# Editing a nanobody against a muconolactone isomerase domain-containing protein

The starting design is a 113-residue nanobody (VHH) whose three binding loops, CDR1 to CDR3, rest on a largely helical patch of the target. That target is a muconolactone isomerase domain-containing protein from a Dehalococcoidia bacterium, possibly represented here by a single domain. Every structure and binding effect below is computed, and none is measured.

Target sequence: MASGASRRPYGSLPTSRPGVTGPERGVAGVLFSVRLVSRQPADLDAEAWQGVVAQQLAATKALRDEGKIKAIYRETGSGVLAIFDVTDAAEMDQILAGLPMGRYFSSVSANAIWDMGPALENA

Starting nanobody: QVQLVESGGGLVQPGRSLRLSCAASGYSFRYYSMAWYRQAPGKQRELVASIFGTTVTNYADSVKGRFTISRDNGKNTVYLQMNSLKPEDTAVYYCNVQSIDYWGQGTQVTVSS

Predicted starting complex, target first:
């Protein structure tokens, strides 16, 4: 649910502090925790698979560089956990649908989350 | 759903240029990884170029320096600029959405004297 170019501060929660990279005096993004698990398909040889992985890594780096991925981790023994900062759930779905490895994911989850840090500061 | 419409193919002489277009609909274009493939008669389909976002590109060695993939998010369209065309570039060129393995119908490029 993106809105126009200008927004009022929310009245029921503490205002954010200036600091690190992120939206400022604008539309607040929505955070998602995203877990992705993939498998090399039986009909791709190792070279073709390495090419797909390389394209996915480049796409992931680009998303991070433009601020859509805030953090990304390898989950040992499983897959990838990433924190996305996107305009809304529709944008989250569009990113997931378009990733180079998308057809090879065996598991995808995306859950909306919110930063409890500011609430903790006023406790 | 994704819908892909390719255009821009034709018959051209060696050394000339063509620009292929692939208009995509049904979703936000800017996050889809898109590719051009080609298939010459009797050969397997091969990757020519791919793009994620506007800057993450990849090219087959046979076309590096001659072909450029790009996209225009405002028109929801991916392009393949093909310069210095050779007879070996003769093929049906297909637009592909990599994440869902969806293909256009193809557009013929013929490079012949």
């Amino acid at each position: 649910m993106a809105s126009g170019a200008s927004r009022r501060p929310y009245g029921s929660l503490p205002t954010s502090r200036p600091g690190v990279t992120g939206p400022e005096r604008g539309v607040a993004g929505v955070l998602f925790s995203v877990r992705l698990v993939s498998r090399q398909p039986a009909d791709l040889d190792a070279e073709a698979w390495q090419g797909v992985v390389a394209q996915q890594l480049a796409a992931t780096k680009a998303l991070r560089d433009e601020g859509k991925i805030k953090a990304i981790y390898r989950e040992t023994g499983s897959g990838v956990l990433a924190i996305f900062d996107v305009t809304d759930a529709a944008e989250m779905d569009q990113i997931l649908a378009g990733l180079p490895m998308g057809r090879y994911f065996s598991s995808v989850s995306a859950n909306a989350i919110w930063d409890m840090g500011p609430a903790l500061e006023n406790a | 759903q994704v819908q892909l419409v390719e255009s821009g193919g034709g018959l051209v002489q060696p050394g000339r240029s063509l620009r292929l277009s692939c208009a995509a609909s049904g979703y936000s274009f800017r996050y889809y990884s898109m590719a051009w493939y080609r298939q010459a008669p009797g050969k397997q389909r091969e990757l020519v170029a791919s793009i994620f976002g506007t800057t993450v590109t990849n090219y087959a060695d046979s076309v590096k320096g001659r072909f450029t993939i790009s996209r225009d998010n405002g028109k929801n369209t991916v392009y393949l600029q093909m310069n210095s065309l050779k007879p070996e570039d003769t093929a049906v060129y297909y637009c592909n959405v990599q994440s869902i393995d969806y293909w256009g119908q193809g557009t013929q490029v013929t490079v012949s004297s």

Numbering runs sequentially along each chain and follows no antibody scheme. Residues belong to the binder unless identified as the target's.

In CDR1, Tyr31, Tyr32 and Ser33 meet the target between Glu91 and Pro100, with Tyr31 also reaching the target's Leu63. In CDR2, Phe52 and Val56 lie against the helix carrying the target's Ala58 and Ala59. In CDR3, Ser99 hydrogen-bonds to target backbone and Asp101 pairs with the target's Arg103. Each step edits the template, meaning the best design so far, and is compared with it.

## Step 1: R30Y, S33D, D101P

Arg30 has no steady contact. Ser33 shares a backbone hydrogen bond with the target's Gly98 and packs on its Pro100, while Asp101 forms a salt bridge with its Arg103. The variant ranks far lower and has no reliable pose. Proline cannot make that salt bridge, and aspartate may suit the nonpolar Pro100 surface poorly, but these effects cannot be separated.

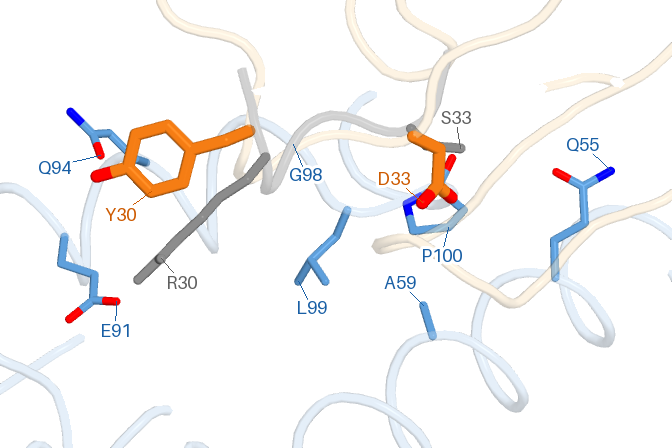
S33D and R30Y, laid onto the template's pose near the target's Gln94, Gly98 and Pro100, with old side chains gray, new ones orange and target residues blue. In every panel, a dashed line is a polar contact in that particular model; only those that persist from model to model count as bonds in the text.

## Step 2: R30D, Y31I, Y32S

Beside the unengaged Arg30, Tyr31 hydrogen-bonds to the target's Glu91 and packs on its Leu63, Glu91, Gln94 and Ile95. Tyr32 covers the target's Ala97 and Gly98. The predicted loss is large, and the binder's placement becomes uncertain. Removing both rings at once may leave CDR1 too little to rest on.

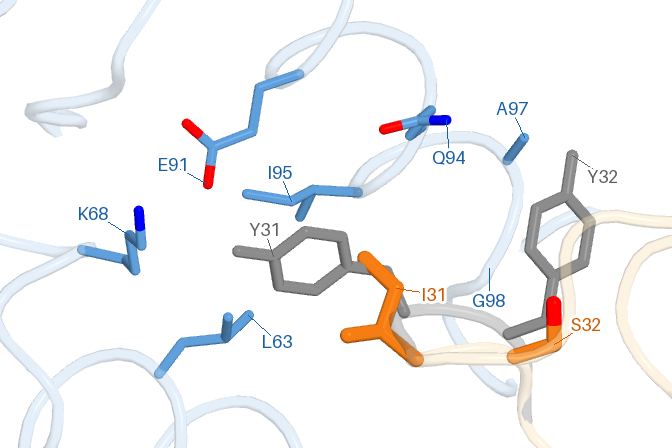
Y31I and Y32S with the target's Glu91, Gln94, Ile95, Ala97 and Gly98.

## Step 3: R30Q, Y32L, S33Y

Arg30 is again replaced, now with Tyr32 and Ser33, which flank the target's Gly98. This combination underperforms in silico, without a dependable pose. Tyrosine may be too bulky at position 33, where the two backbones come close.

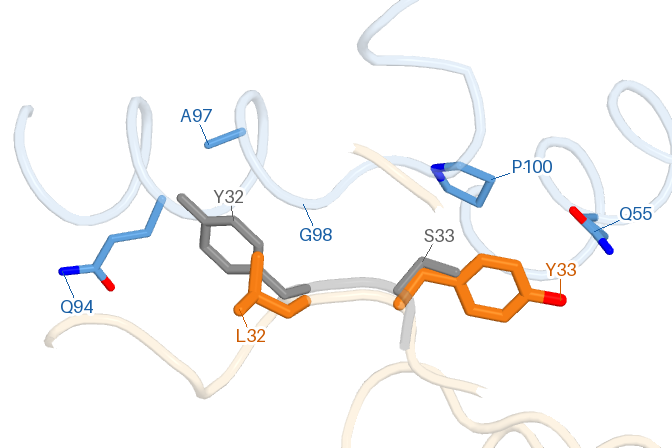
S33Y and Y32L near the target's Ala97, Gly98 and Pro100.

## Step 4: Q98I, I100Q

In CDR3, Gln98 only grazes the target's Gln55 and Arg103, and Ile100 has no lasting partner. Swapping their side chains is predicted to be harmful. No trustworthy pose emerges, so contacts offer no explanation.

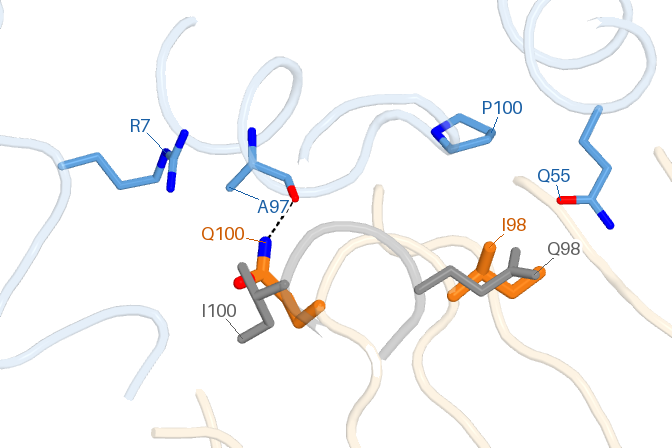
Q98I and I100Q with the target's Gln55, Ala97 and Pro100.

## Step 5: S50A, S99G, I100L

Ser50 brushes the target's Gln55, and Ile100 is free. Ser99 packs on the target's Gly98 and hydrogen-bonds to the backbone of its Ala97 and Arg103. The variant ranks much lower, with its pose unresolved. Glycine removes a hydroxyl and adds flexibility, which could loosen CDR3, though it is not tested alone.

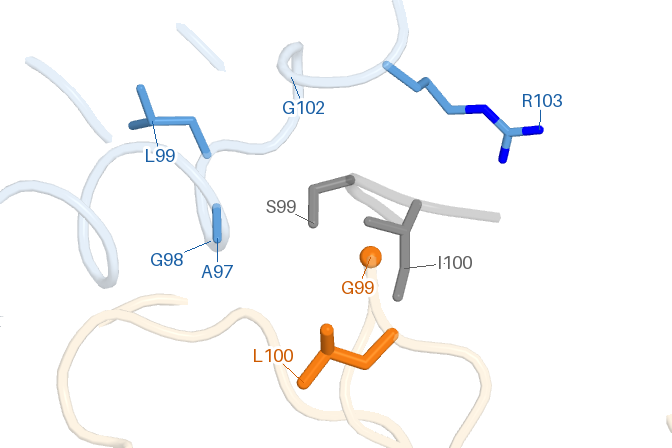
S99G and I100L beside the target's Ala97, Gly98 and Arg103.

## Step 6: I100Q

Ile100, which makes no steady contact, is changed on its own. The modelled interface improves, and I100Q enters the template. Gln100 hydrogen-bonds to the backbone of the target's Ala97, although Tyr31 loses its packing on the target's Leu63. An amide can satisfy exposed backbone where a hydrocarbon cannot, which probably explains the gain. By comparison, Q98I appears to be the liability in step 4.

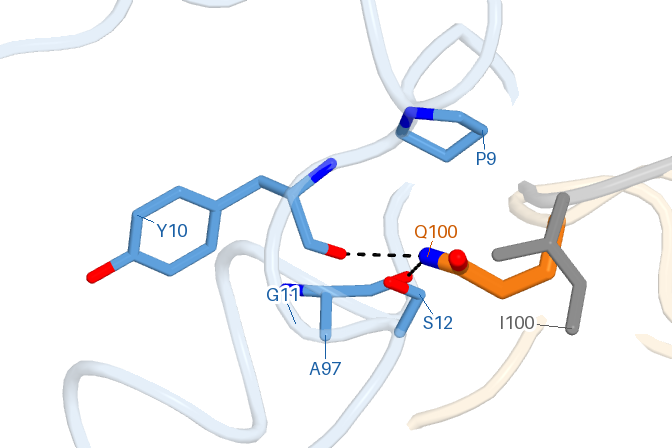
I100Q with the target's Pro9, Tyr10, Gly11, Ser12 and Ala97.

## Step 7: Y31L, F52G

Tyr31 holds the target's Glu91, Gln94 and Ile95, while Phe52 packs on its Ala59, Leu63, Leu99 and Pro100. The result is a large predicted loss, and no convincing pose remains. Stripping a broad aromatic contact from each of two loops is the likely cause.

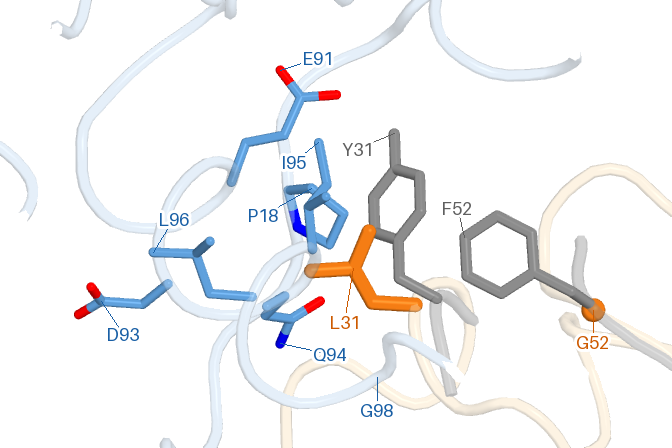
Y31L and F52G, laid onto the template's pose near the target's Glu91, Gln94 and Ile95.

## Step 8: R30F, D101Q

Arg30 lacks a regular partner, whereas Asp101 packs and pairs with the target's Arg103. The edited design ranks lower. Phe30 finds no partner either, and Gln101 makes only glancing contact with that arginine. A neutral amide cannot replace the carboxylate's charge, so the missing salt bridge is the likelier cause.

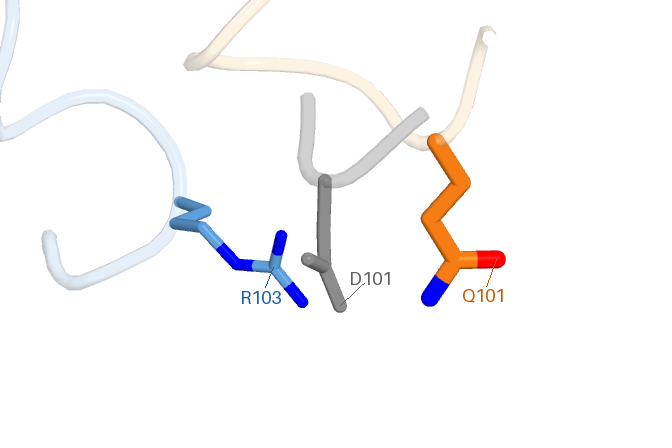
D101Q beside the target's Arg103.

## Step 9: Y27M, S33I, Y102I

Neither Tyr27 nor Tyr102 touches the target consistently, while Ser33 sits against its Gly98 and Pro100. This variant underperforms badly in silico and cannot be placed with confidence. Branched isoleucine may crowd position 33, or the lost tyrosines may help shape the loops.

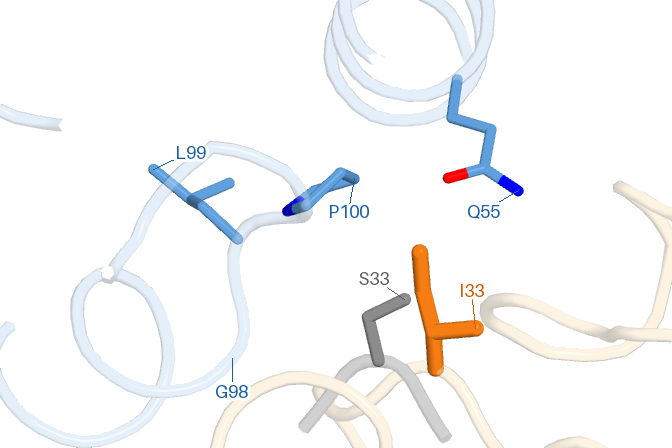
S33I among the target's Gln55, Gly98, Leu99 and Pro100.

## Step 10: Q98K

Gln98 lightly touches the target's Gln55, Pro100 and Arg103. Lysine here is predicted to be harmful. It keeps only a faint contact with that arginine, plausibly because a positive charge is unwelcome beside another.

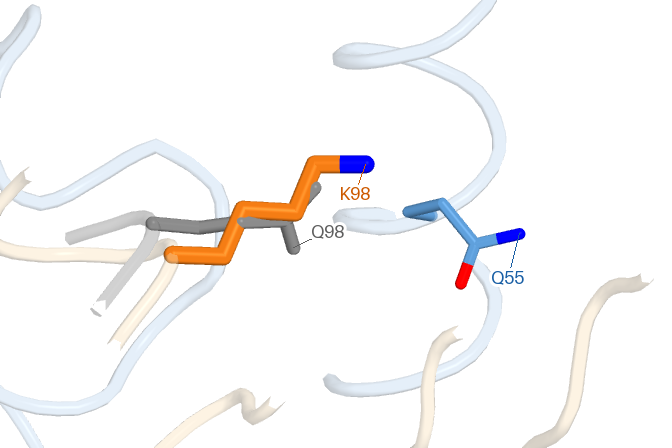
Q98K near the target's Gln55.

## Step 11: G26K, Y31L, S50D

Gly26 is unengaged, Tyr31 holds the target's Glu91, Gln94 and Ile95, and Ser50 hydrogen-bonds to its Gln55 in this template. The variant ranks about level, so the template stays.

The pose shifts. Lys26 and Asp50 make no steady contact, Leu31 just grazes the target's Gln94, and Tyr32 and Ser33 lose their links to its Gly98. In exchange, Phe29 packs on the target's Gln94, Tyr32 moves onto its Leu63, and Arg30 forms a salt bridge with its Glu66. The gains seem to offset the losses.

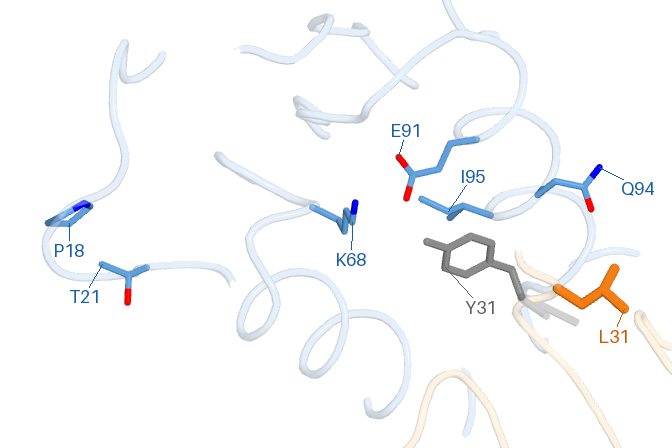
Y31L with the target's Glu91, Gln94 and Ile95.

## Step 12: F52Y, T54S, Q98I

Phe52 lies on the target's Ala59, Leu63, Leu99 and Pro100. Thr54 has no steady contact, and Gln98 skims the target's Gln55, Pro100 and Arg103. Together these edits outperform the template in silico, and all are carried forward.

In a shifted pose, Tyr52 packs on the target's Gln55, Ala58 and Ala59, the Ser54 backbone hydrogen-bonds to its Glu66, and Ile98 packs on its Gln55 and Pro100. Val56 reaches the target's Lys61, and Tyr31 regains its Leu63. On the other side, Ser33 loses its contacts, Asp101 packs less on the target's Arg103, and Arg30 nears the like charge of its Lys68.

A better fit along the helix may outweigh these costs, but no single edit can take the credit. Given step 4, the value of Ile98 seems to depend on its surroundings.

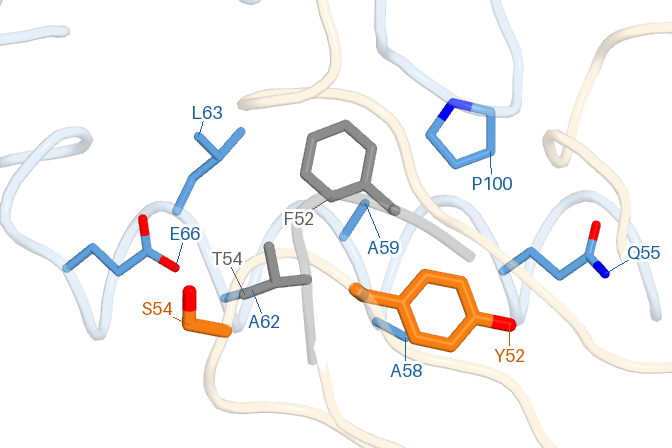
F52Y and T54S along the target's Gln55, Ala58, Ala59, Ala62 and Glu66.

## Step 13: G53I

Gly53 is in light contact with the target's Ala62 and Glu66. With isoleucine here, the design ranks far lower and has no credible pose. There may be no room for a side chain, or the turn may need backbone angles that favor glycine.

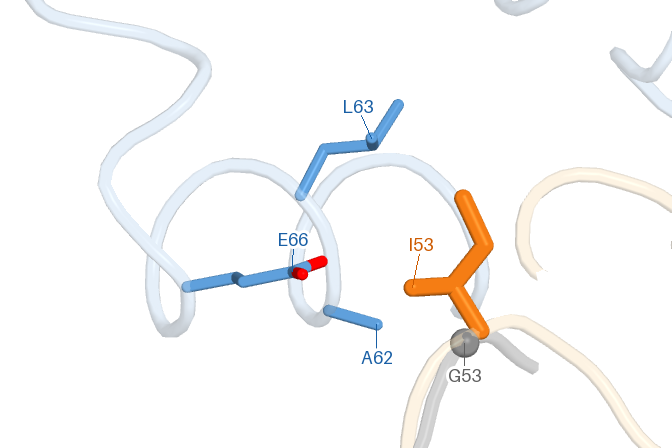
G53I facing the target's Ala62, Leu63 and Glu66.

## Step 14: Y32K, Y52S, Q100L

Tyr32 covers the target's Ala97 and Gly98, and Tyr52 its Gln55, Ala58 and Ala59. Gln100 now only brushes the target's Ala97 and Arg103. The predicted loss is severe, with the pose left uncertain. Serine cannot cover the helix as a ring does, though the other edits may contribute.

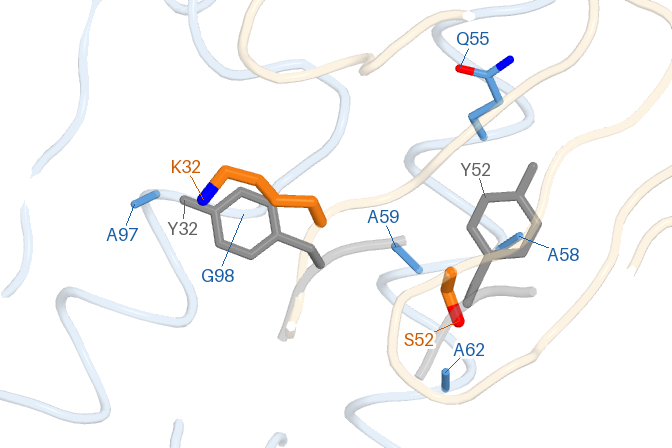
Y52S and Y32K with the target's Gln55, Ala58, Ala59, Ala97 and Gly98.

## Step 15: G53K

Gly53, close to the target's Ala62 and Glu66, becomes lysine. The modelled interface deteriorates sharply. Lys53 does form a salt bridge with that glutamate, but the pose shifts and Tyr52 slides from the target's Gln55 and Ala58 to its Ala62 and Leu63. As with isoleucine, a side chain here probably disturbs the seating of CDR2, and the charge pair does not compensate.

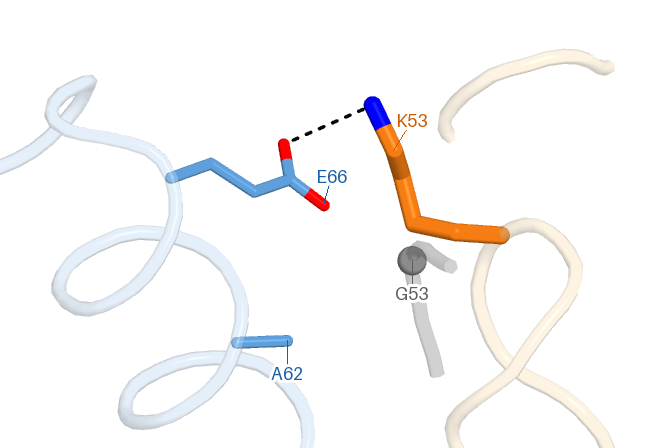
G53K with the target's Ala62 and Glu66.

## Step 16: F29L, Y32S

Phe29 has no steady contact, and Tyr32 packs on the target's Ala97 and Gly98. The pair brings a predicted gain and joins the template. Leu29 remains unengaged, and Ser32 only skims that glycine. Asp101 recovers its packing on the target's Arg103, while Tyr31 leaves its Leu63.

The contacts do not clearly explain the gain, though smaller side chains may let the loops settle. Since Y32S is tolerated here, the trouble in step 2 may lie with its companions or the earlier pose.

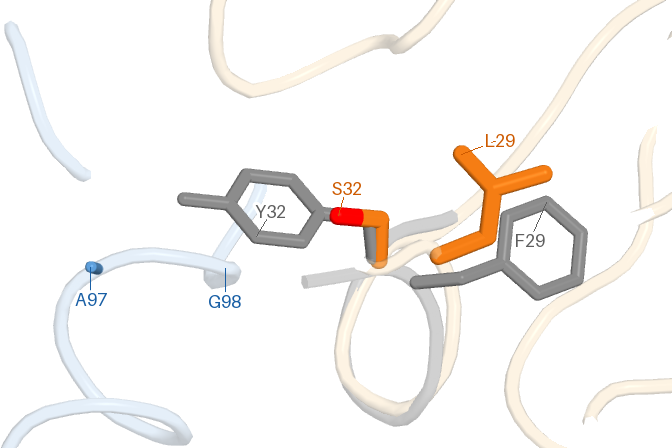
Y32S and F29L near the target's Ala97 and Gly98.

## Step 17: S54D

Ser54 hydrogen-bonds through its backbone to the target's Glu66. Aspartate is predicted to be very harmful, and no reliable pose is found. Repulsion between neighboring carboxylates is the likely reason.

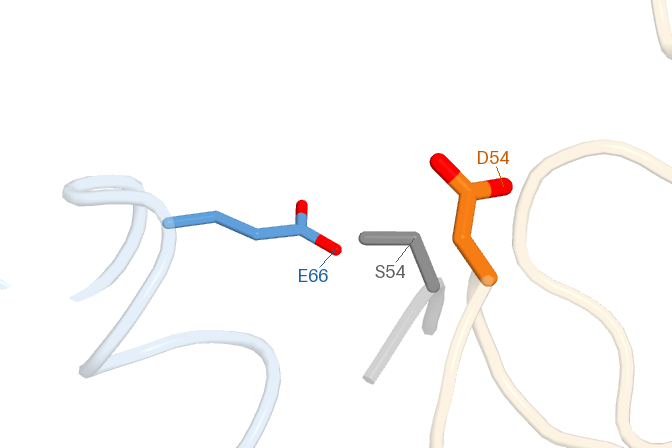
S54D beside the target's Glu66.

## Step 18: S54T, S99Y

Ser54 holds the target's Glu66, while Ser99 bonds to the backbone of its Ala97 and packs on its Gly98. The variant falls far below the template in silico.

Thr54 keeps the backbone bond and adds a side-chain bond to the same glutamate, and Thr55 engages the target's Asp65. Tyr99 trades the serine's contacts for packing on the target's Val52, Gln55 and Pro100 and a hydrogen bond to that Gln55. Ile98 and Asp101 both lose their packing. The ring probably displaces Ile98, although the edits are not separated.

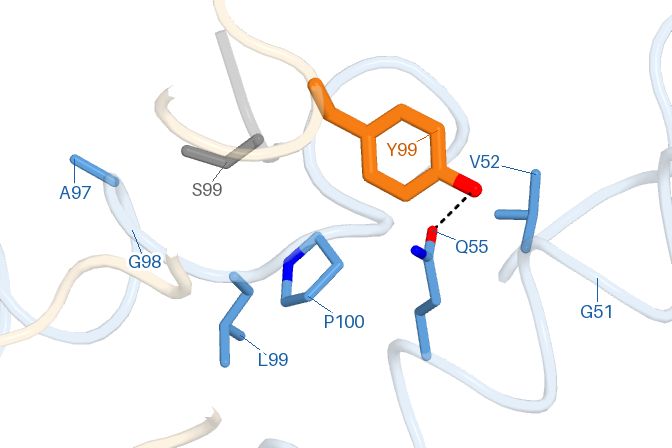
S99Y among the target's Val52, Gln55, Ala97, Gly98 and Pro100.

## Step 19: Y31I, Y52F, D101K

Tyr31 engages the target's Glu91, Gln94 and Ile95, Tyr52 its Gln55, Ala58 and Ala59, and Asp101 its Arg103. This design ranks far lower and lacks a dependable pose. Isoleucine cannot make the tyrosine's hydrogen bond, and lysine would repel the arginine. Either could be responsible, so little is learned about Y52F.

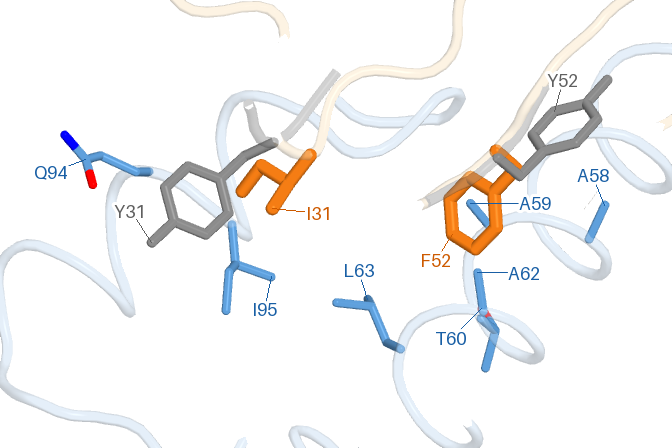
Y52F and Y31I, laid onto the template's pose near the target's Ala58, Ala59, Gln94 and Ile95.

## The final design

The best design is the template from step 16, carrying F29L, Y32S, F52Y, T54S, Q98I and I100Q. It ranks far above the starting nanobody in silico, and its interface is modelled with confidence.

Final nanobody: QVQLVESGGGLVQPGRSLRLSCAASGYSLRYSSMAWYRQAPGKQRELVASIYGSTVTNYADSVKGRFTISRDNGKNTVYLQMNSLKPEDTAVYYCNVISQDYWGQGTQVTVSS

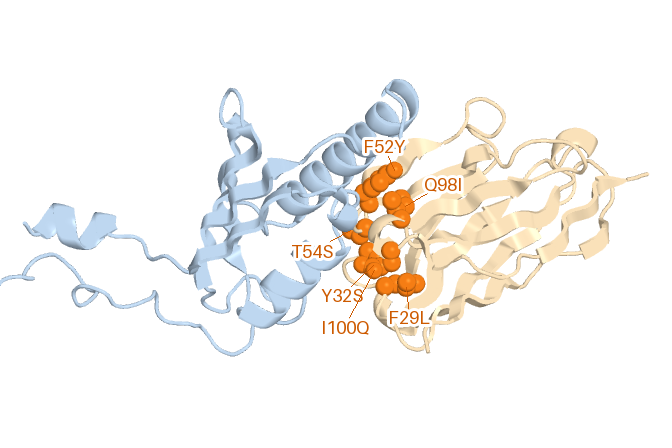
The whole final complex, with the target pale blue, the binder pale orange and side chains that differ from the start as orange spheres.

## What this target wants from a binder

Along the target's helix from Gln55 to Glu66, the predictions favor a closely seated CDR2. That means a ring at position 52, glycine at 53 and a small neutral residue at 54, whose backbone bonds to the target's Glu66. Val56 adds nonpolar packing on the target's Ala58, Lys61 and Ala62.

In CDR3, they favor small, polar Ser99 and the amide of Gln100, both bonding to the backbone of the target's Ala97, and acidic Asp101 against its Arg103. Nonpolar Ile98 suits the target's Gln55 and Pro100, but is favored only alongside the CDR2 edits.

In CDR1, Tyr31 supplies packing and a hydrogen bond around the target's Glu91, although one shifted pose manages without it. Position 32 needs no ring in the final pose.

The predictions disfavor bulk at 53, an acid at 54 and lysine at 98. On the weaker evidence of combined edits, they also disfavor enlarging Ser33, shrinking the ring at 52, replacing Ser99 and removing the charge at 101. A new salt bridge or hydrogen bond brings no predicted benefit here when the same variant unseats the surrounding packing.